Biochemist: The target is a DUF3850 domain-containing protein from a Candidatus Woesearchaeota archaeon: MFDVRYKGLRIEITLAACRESMSENIDLNDVVEILEDGYDCGTGKRKKGIVERCLRKGNKVFKTVVAQTSVRYLDGFQEDVWRLIHVGKFTYSRKHKRRE

The starting design is an 86-residue minibinder: MKISGKAKLSEEMLSIIEKLLKDEEILSLNAESVKLKVNGKEKKLLIYFVVVSVKKDGVERKREVRLIPEGGEIKAKVKPDDVEDQ

Folding the sequences together gives this model.
Amino acid sequence: MFDVRYKGLRIEITLAACRESMSENIDLNDVVEILEDGYDCGTGKRKKGIVERCLRKGNKVFKTVVAQTSVRYLDGFQEDVWRLIHVGKFTYSRKHKRRE
Amino acid sequence: MKISGKAKLSEEMLSIIEKLLKDEEILSLNAESVKLKVNGKEKKLLIYFVVVSVKKDGVERKREVRLIPEGGEIKAKVKPDDVEDQ
Repeated sequence: MFDVRYKGLRIEITLAACRESMSENIDLNDVVEILEDGYDCGTGKRKKGIVERCLRKGNKVFKTVVAQTSVRYLDGFQEDVWRLIHVGKFTYSRKHKRRE
Repeated sequence: MKISGKAKLSEEMLSIIEKLLKDEEILSLNAESVKLKVNGKEKKLLIYFVVVSVKKDGVERKREVRLIPEGGEIKAKVKPDDVEDQ
């Protein structure tokens, strides 16, 4: 299992995010860069434990969404992780959205 | 027990899922797998995503199990119930 972390917690990828990662050519190292170097771009009301970050690179904006959760192993151990829900990119527009 | 999805689960994987969910009656499984590139294109990681329909105390629920076969071992985790919507 690859070990990519944000704020000390491993990132656990979902099936949907796997497919988005491959389709958009955004790997988990890119996800960490977006989370660490990006800005908050979530909409106004934020659910507890959900982090939405964006990072502008040239004419593209890269976005990722993670949610704090836990997983249980076969031996009963529980680990707190970030569930990677979404990764994507879109072309920057002159109506640039403010941080939300 | 009904098994669906494009991924084929080995007997070892089924046994691990049963152990992870030992307190619940397994009704069906849907299995998918993905080969995900790690650190560019150095190595692909094979990940099985299994959604398991279970029943306990007359209540049906879904569990998400992830299995990663690596080095002759299968690393398996289950997401707790009650985190279905984000």

Where does it sit?

Structural biologist: Across a largely nonpolar patch around target Ile13, Leu15, Cys18 and Met22, and along the strand carrying target Arg72. Everything said here about structures and binding comes from computed predictions, with nothing measured.

Biochemist: Binder Phe49 rests against target Ile13, Thr14, Leu15 and Cys18. Say we engineer in F49Y. Gain, loss, or no real change?

Structural biologist: A predicted loss. Tyrosine keeps those contacts and hydrogen-bonds to the backbone of target Ile13, but that may not repay the cost of fitting a hydroxyl into a snug, greasy site.

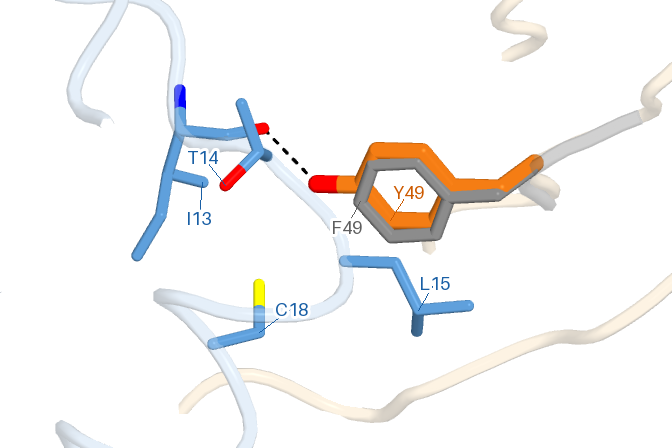
F49Y beside target Ile13, Thr14, Leu15 and Cys18, with the old side chain gray, the new one orange and target residues blue. Only one of the repeated predictions is pictured each time, with dashes for its possible hydrogen bonds; the description keeps to bonds found in a majority of the models.

Biochemist: F49A/K79I removes that ring and a lysine lying against target Arg83, a like charge. How does this mutant fare?

Structural biologist: Far worse, with no reliable binding arrangement predicted. Losing the ring's packing is the likely cause, though the swaps aren't separated.

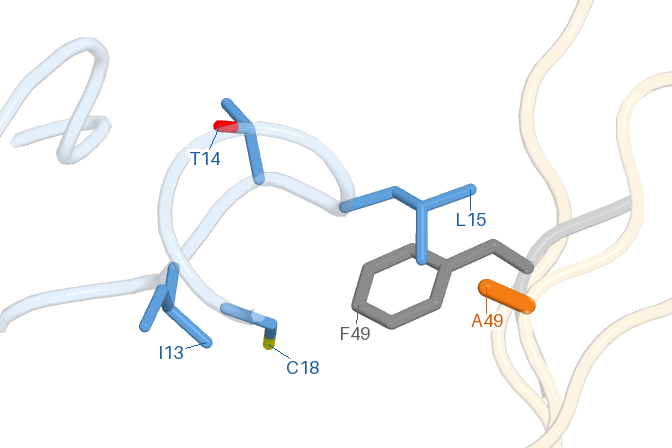
F49A with target Ile13, Thr14, Leu15 and Cys18.

Biochemist: Binder Val83, in a loop, grazes target Thr69. Is V83A expected to increase affinity?

Structural biologist: No change is expected. Alanine makes no lasting contact, and the valine probably contributes little.

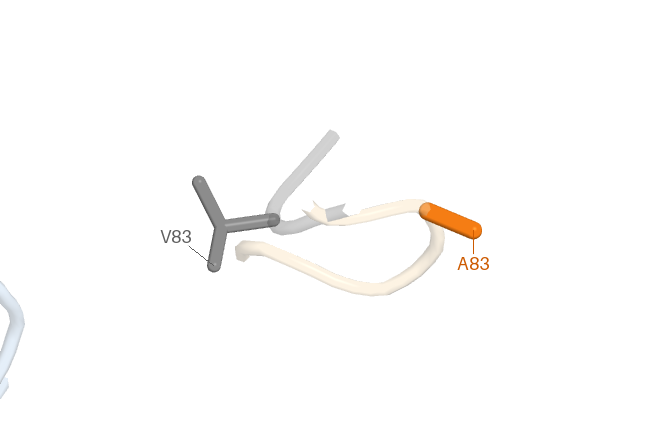
V83A, with the old binder laid onto the new pose.

Biochemist: Binder Val34, on the second strand, contacts target Cys18 and Met22, while binder Lys79 still adjoins target Arg83. Does V34L/K79A improve binding, or is it a liability?

Structural biologist: It improves predicted binding and becomes the baseline for further swaps. Leucine also reaches target Leu15 and Arg19, and binder Leu36 now meets target Cys18. The alanine only brushes target Ser70. Fuller packing, less repulsion or both could explain the gain, which comes despite binder Lys77 losing its hydrogen bond to target Tyr73.

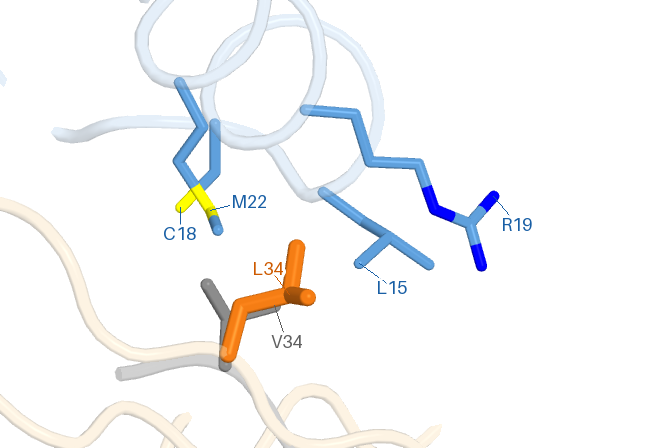
V34L with target Leu15, Cys18, Arg19 and Met22.

Biochemist: Binder Lys19, in the helix, skims target Leu74, and binder Ala76 skims target Arg72 through Leu74. True or false: K19E/A76G binds less tightly than the baseline.

Structural biologist: False; modelled binding is roughly equal. Glutamate settles against target Leu74 to no evident benefit, and glycine stays peripheral. Neutral swaps like these aren't kept.

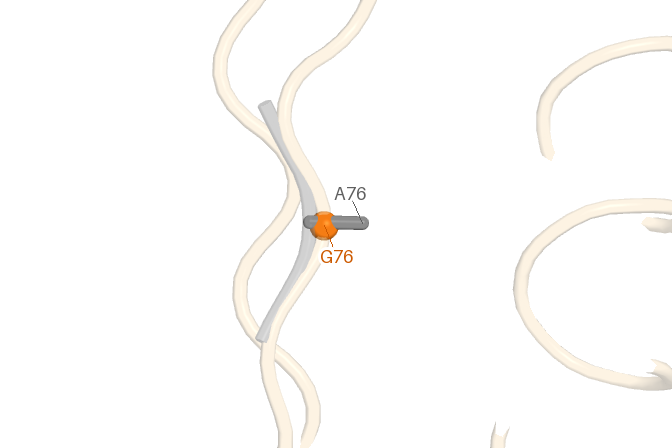
The A76G swap in the binder.

Biochemist: Binder Lys35 only just reaches target Met22. Suppose K35V goes in. What happens to binding?

Structural biologist: Predicted binding stays put. Valine suits a strand, but its contact with target Met22 is just as faint.

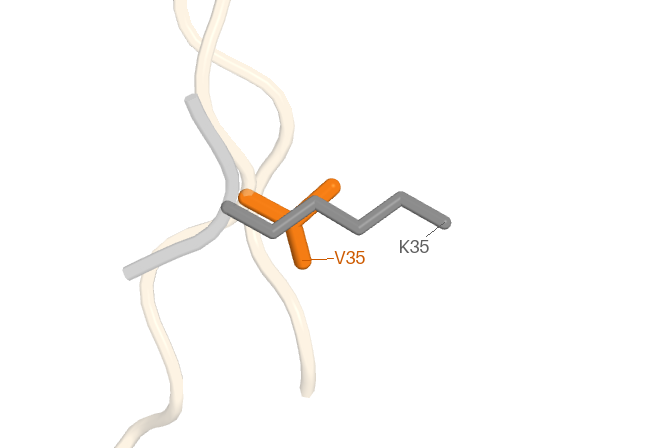
The K35V swap in the binder.

Biochemist: Binder Gly40, in a loop, hydrogen-bonds through its backbone to target Asp27. With G40A, gain, loss, or no real change?

Structural biologist: A computed gain, and this becomes the baseline. Alanine gives up that bond, but binder Lys37 now leans on target Asp27, and binder Val38 pairs backbone to backbone with target Leu28 and Asn29. Alanine is less flexible than glycine and may favor a loop shape suited to that pairing.

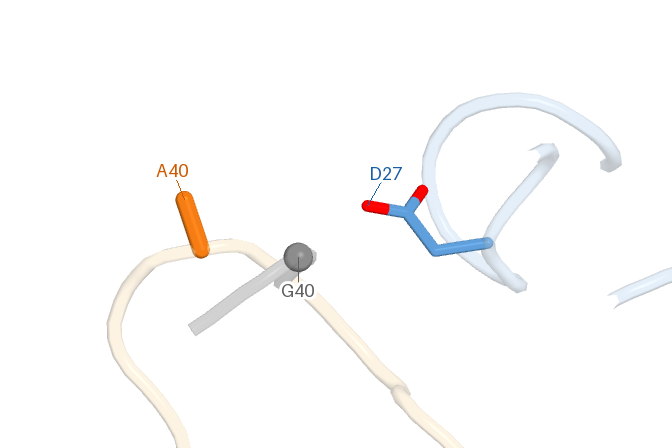
G40A with target Asp27.

Biochemist: Binder Arg63, on the fourth strand, lies near target Arg72, another positive charge. How does R63G fare against the baseline?

Structural biologist: Far worse in the prediction. Glycine has no stable contact, the binder shifts, and its Pro80 leaves target Ser70. The arginine's contacts don't explain this; glycine may loosen the strand, outweighing any relief of repulsion.

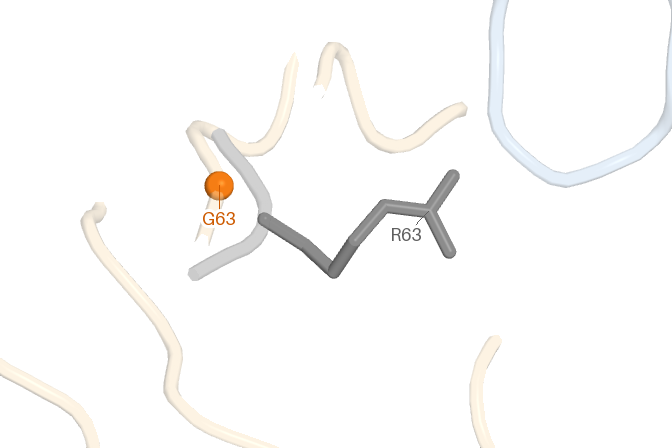
R63G, with the old binder laid onto the new pose.

Biochemist: Binder Asn39 now lightly touches target Asp27 and Asn29, and binder Ile47 grazes target Ile13. Is N39Q/I47V expected to increase affinity?

Structural biologist: No; a decrease is expected. Glutamine remains marginal and valine loses steady contact. Binder Glu32 loses its salt bridge to target Arg19, binder Lys37 leaves target Asp27, and binder Val38 loses its backbone bond to target Leu28. Either swap might be unsettling the wider interface.

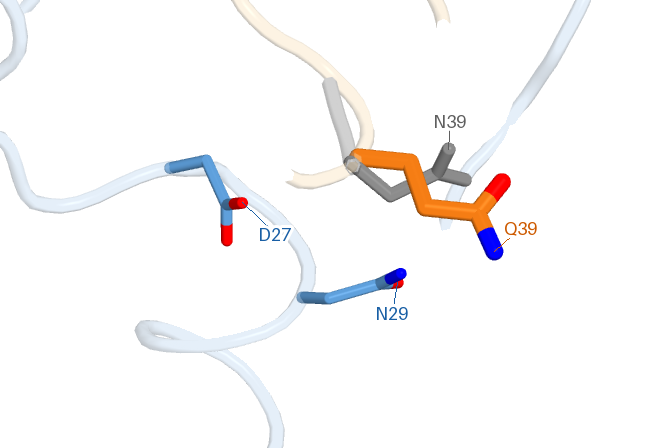
N39Q with target Asp27 and Asn29.

Biochemist: Binder Lys37 lies against target Asp27. Is K37S an improvement or a liability?

Structural biologist: Neither; it's predicted to be neutral. Serine trades that packing for a backbone hydrogen bond with target Leu28, so the long side chain seems dispensable.

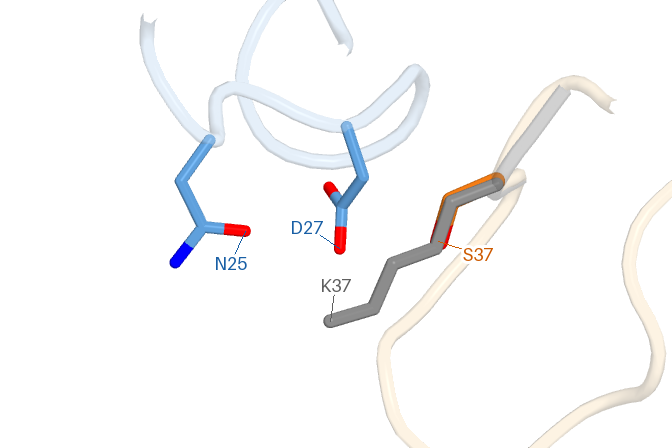
K37S with target Asn25 and Asp27.

Biochemist: Back to binder Lys35, at the edge of target Met22. True or false: K35F binds less tightly than the baseline.

Structural biologist: False; computed binding is about equal. Even the ring only skims target Cys18 and Met22. With valine also neutral, this position probably points away from the patch.

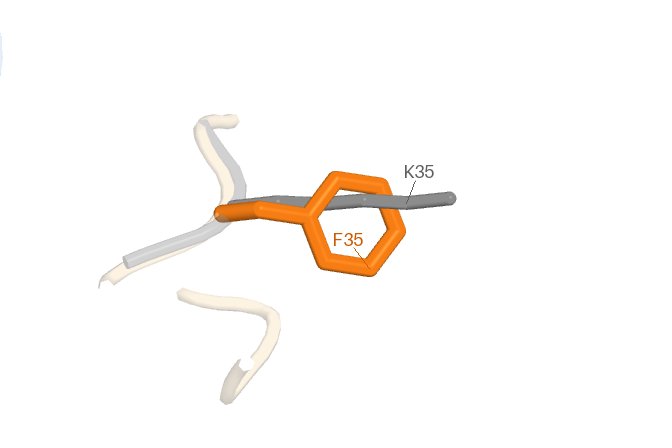
The K35F swap in the binder.

Biochemist: Binder Leu36 nestles among target Ile13, Cys18 and Leu28. What happens to binding with L36I?

Structural biologist: Predicted binding decreases. Isoleucine keeps the same partners, but binder Lys37 comes off target Asp27. Branching closer to the backbone may fit less well and nudge the adjoining loop.

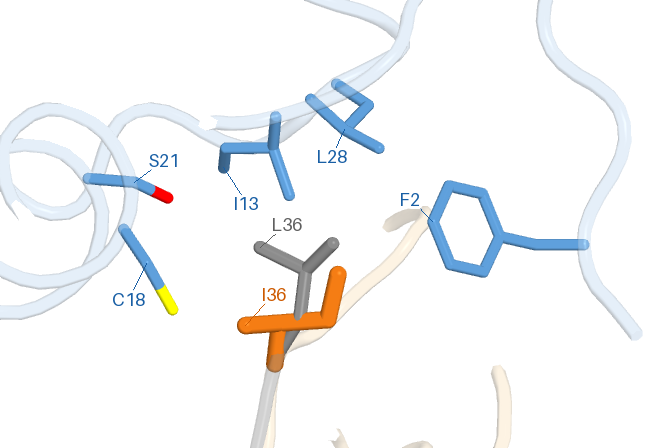
L36I with target Phe2, Ile13, Cys18, Ser21 and Leu28.

Biochemist: Binder Glu42, in a loop, has no regular partner on the target. Say we introduce E42L. Gain, loss, or no real change?

Structural biologist: No real change is predicted. Leucine finds no steady partner either, and a new contact between binder Val83 and target Arg83 brings no apparent advantage.

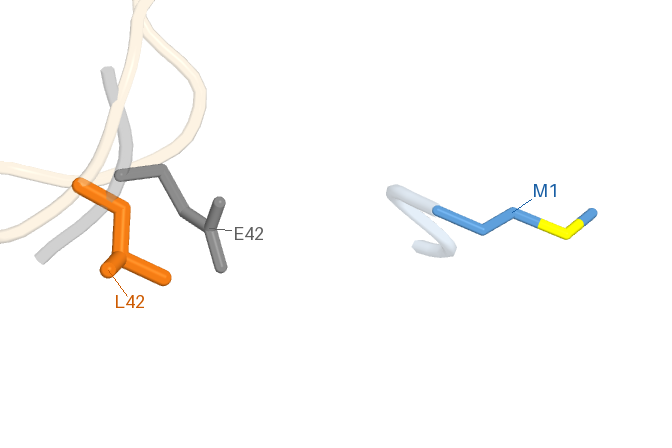
E42L with target Met1.

Biochemist: Binder Phe49 still covers target Ile13, Thr14, Leu15 and Cys18. How does F49Y fare on the present baseline?

Structural biologist: Far worse, and the prediction can't place the binder with confidence. The penalty is larger than in the starting design, perhaps because binder Leu34 or the altered loop leaves less freedom to accommodate the hydroxyl.

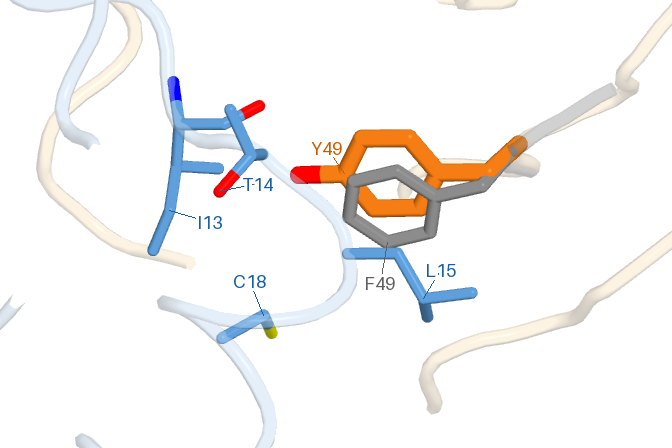
F49Y laid onto the earlier design's pose, with target Ile13, Thr14, Leu15 and Cys18.

Biochemist: Binder Val78, on the fifth strand, rests on target Arg72 and pairs with its backbone. Is V78I expected to raise affinity?

Structural biologist: No change is expected. Isoleucine preserves both interactions, and binder Lys75 picks up target Tyr73. Backbone pairing is probably the main job here, and either side chain supports it.

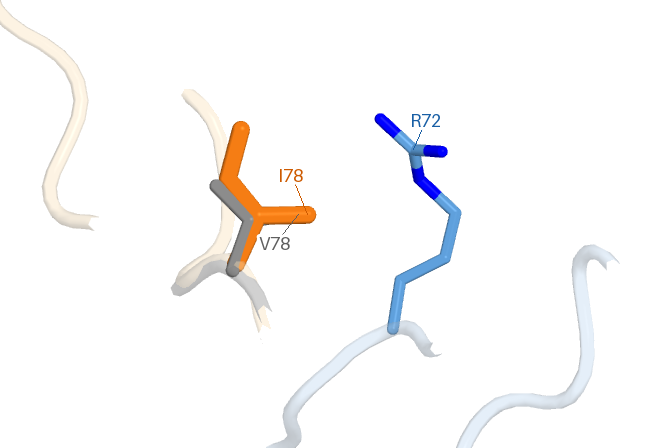
V78I with target Arg72.

Biochemist: Binder Leu20, in the helix, contacts target Leu74 and hydrogen-bonds through its backbone to target Arg72, while binder Glu42 remains unpartnered. Does L20F/E42D help, or is it a liability?

Structural biologist: A severe predicted liability, with no trustworthy model of the complex. A bulky ring may crowd the interface or the binder's own core, although the aspartate can't be ruled out.

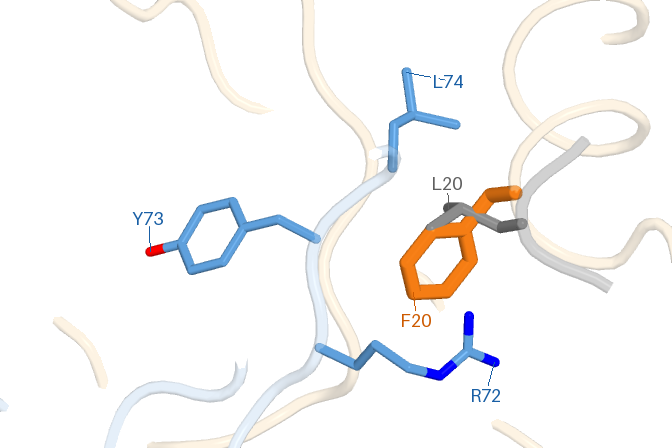
L20F laid onto the earlier design's pose, with target Arg72, Tyr73 and Leu74.

Biochemist: Binder Pro80 sits against target Ser70, and binder Lys35 brushes target Met22. True or false: K35A/P80A binds less tightly than the baseline.

Structural biologist: True, as modelled. Binder Ala80 keeps the contact and adds a backbone bond to target Ser70, and binder Asp81 hydrogen-bonds to target Thr69. Meanwhile binder Lys37 leaves target Asp27, and binder Arg63 parts from target Arg72. Binder position 35 stays marginal and tolerates other swaps, so losing proline's rigidity is the likelier cause.

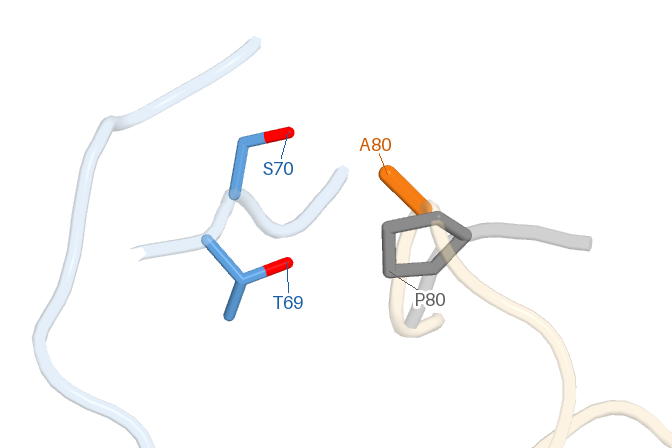
P80A with target Thr69 and Ser70.

Biochemist: Binder Lys77 forms a salt bridge with target Glu12 and lies on target Val71 and Tyr73, close to the target's positive Arg10. What happens with K77T?

Structural biologist: Predicted binding increases, making this mutant the baseline. Threonine hydrogen-bonds to target Glu12 and retains the packing against target Val71 and Tyr73. It plausibly satisfies the glutamate without repelling target Arg10, and its branched shape suits a strand.

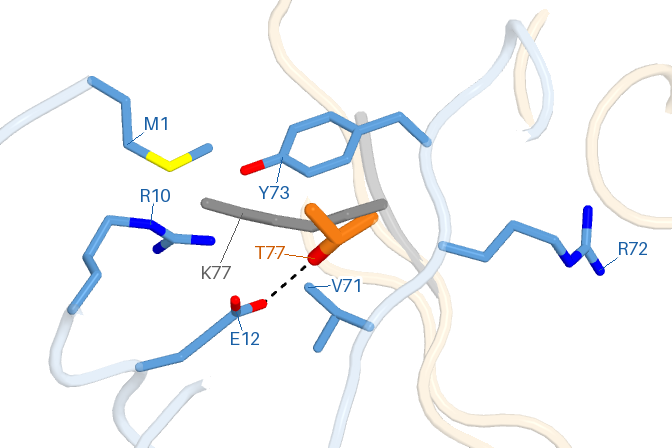
K77T with target Met1, Arg10, Glu12, Val71, Arg72 and Tyr73.

Biochemist: Binder Glu84, near the chain's end, grazes target Arg83. With E84I, gain, loss, or no real change?

Structural biologist: No real change in computed binding. Isoleucine's backbone hydrogen-bonds to target Arg83, but a bond from a presumably mobile tail may be worth little.

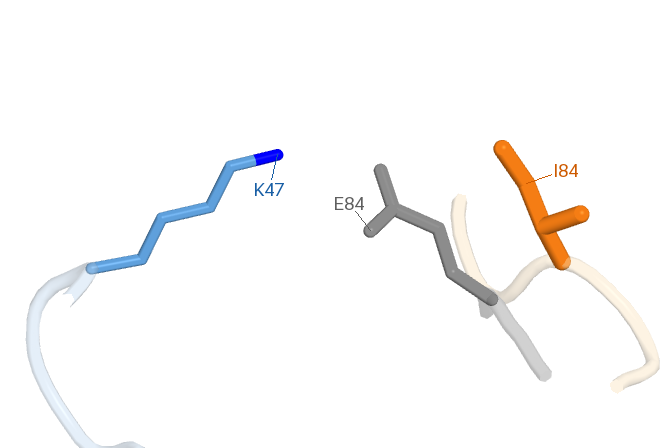
E84I with target Lys47.

Biochemist: Which design comes out best overall?

Structural biologist: The one carrying V34L/G40A/K77T/K79A. Its predicted binding is far better than the starting design's, and its interface is confidently modelled.

Its sequence is: MKISGKAKLSEEMLSIIEKLLKDEEILSLNAESLKLKVNAKEKKLLIYFVVVSVKKDGVERKREVRLIPEGGEIKATVAPDDVEDQ

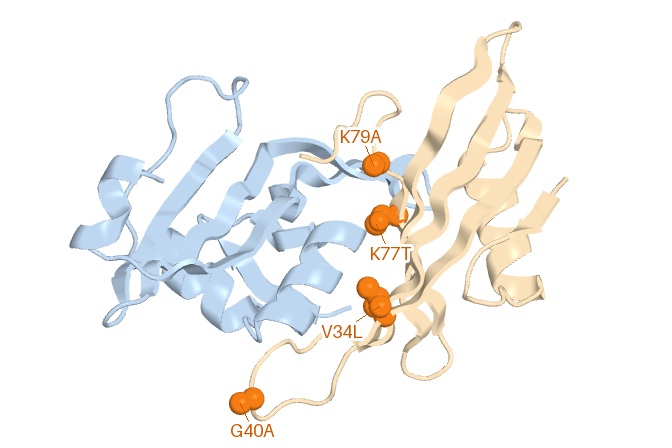
The final complex, with the target pale blue, the binder pale orange and side chains that differ from the start as orange spheres.

Biochemist: So what does this target want from a binder?

Structural biologist: The predictions favor closely fitted nonpolar side chains over target Ile13, Leu15, Cys18 and Met22: binder Phe49, Leu36 and Leu34, though the last is only seen together with Ala79. They favor backbone pairing on either side, from binder Val38 to target Leu28 and Asn29, apparently helped by binder Ala40, and from binder Val78 to target Arg72. Near target Arg10 and Glu12, they prefer neutral, polar threonine to lysine at binder position 77. Binder Glu32, Glu64 and Arg66 form salt bridges with target Arg19, Arg83 and Glu12 respectively, though no swap tests them.

In the binder, the predictions disfavor tyrosine at 49, isoleucine at 36 and glycine at 63. Paired swaps also caution against shrinking Phe49, enlarging Leu20, replacing Pro80 or combining Gln39 with Val47. Extra hydrophobic bulk at fringe positions 35, 42 and 84 brings no predicted gain.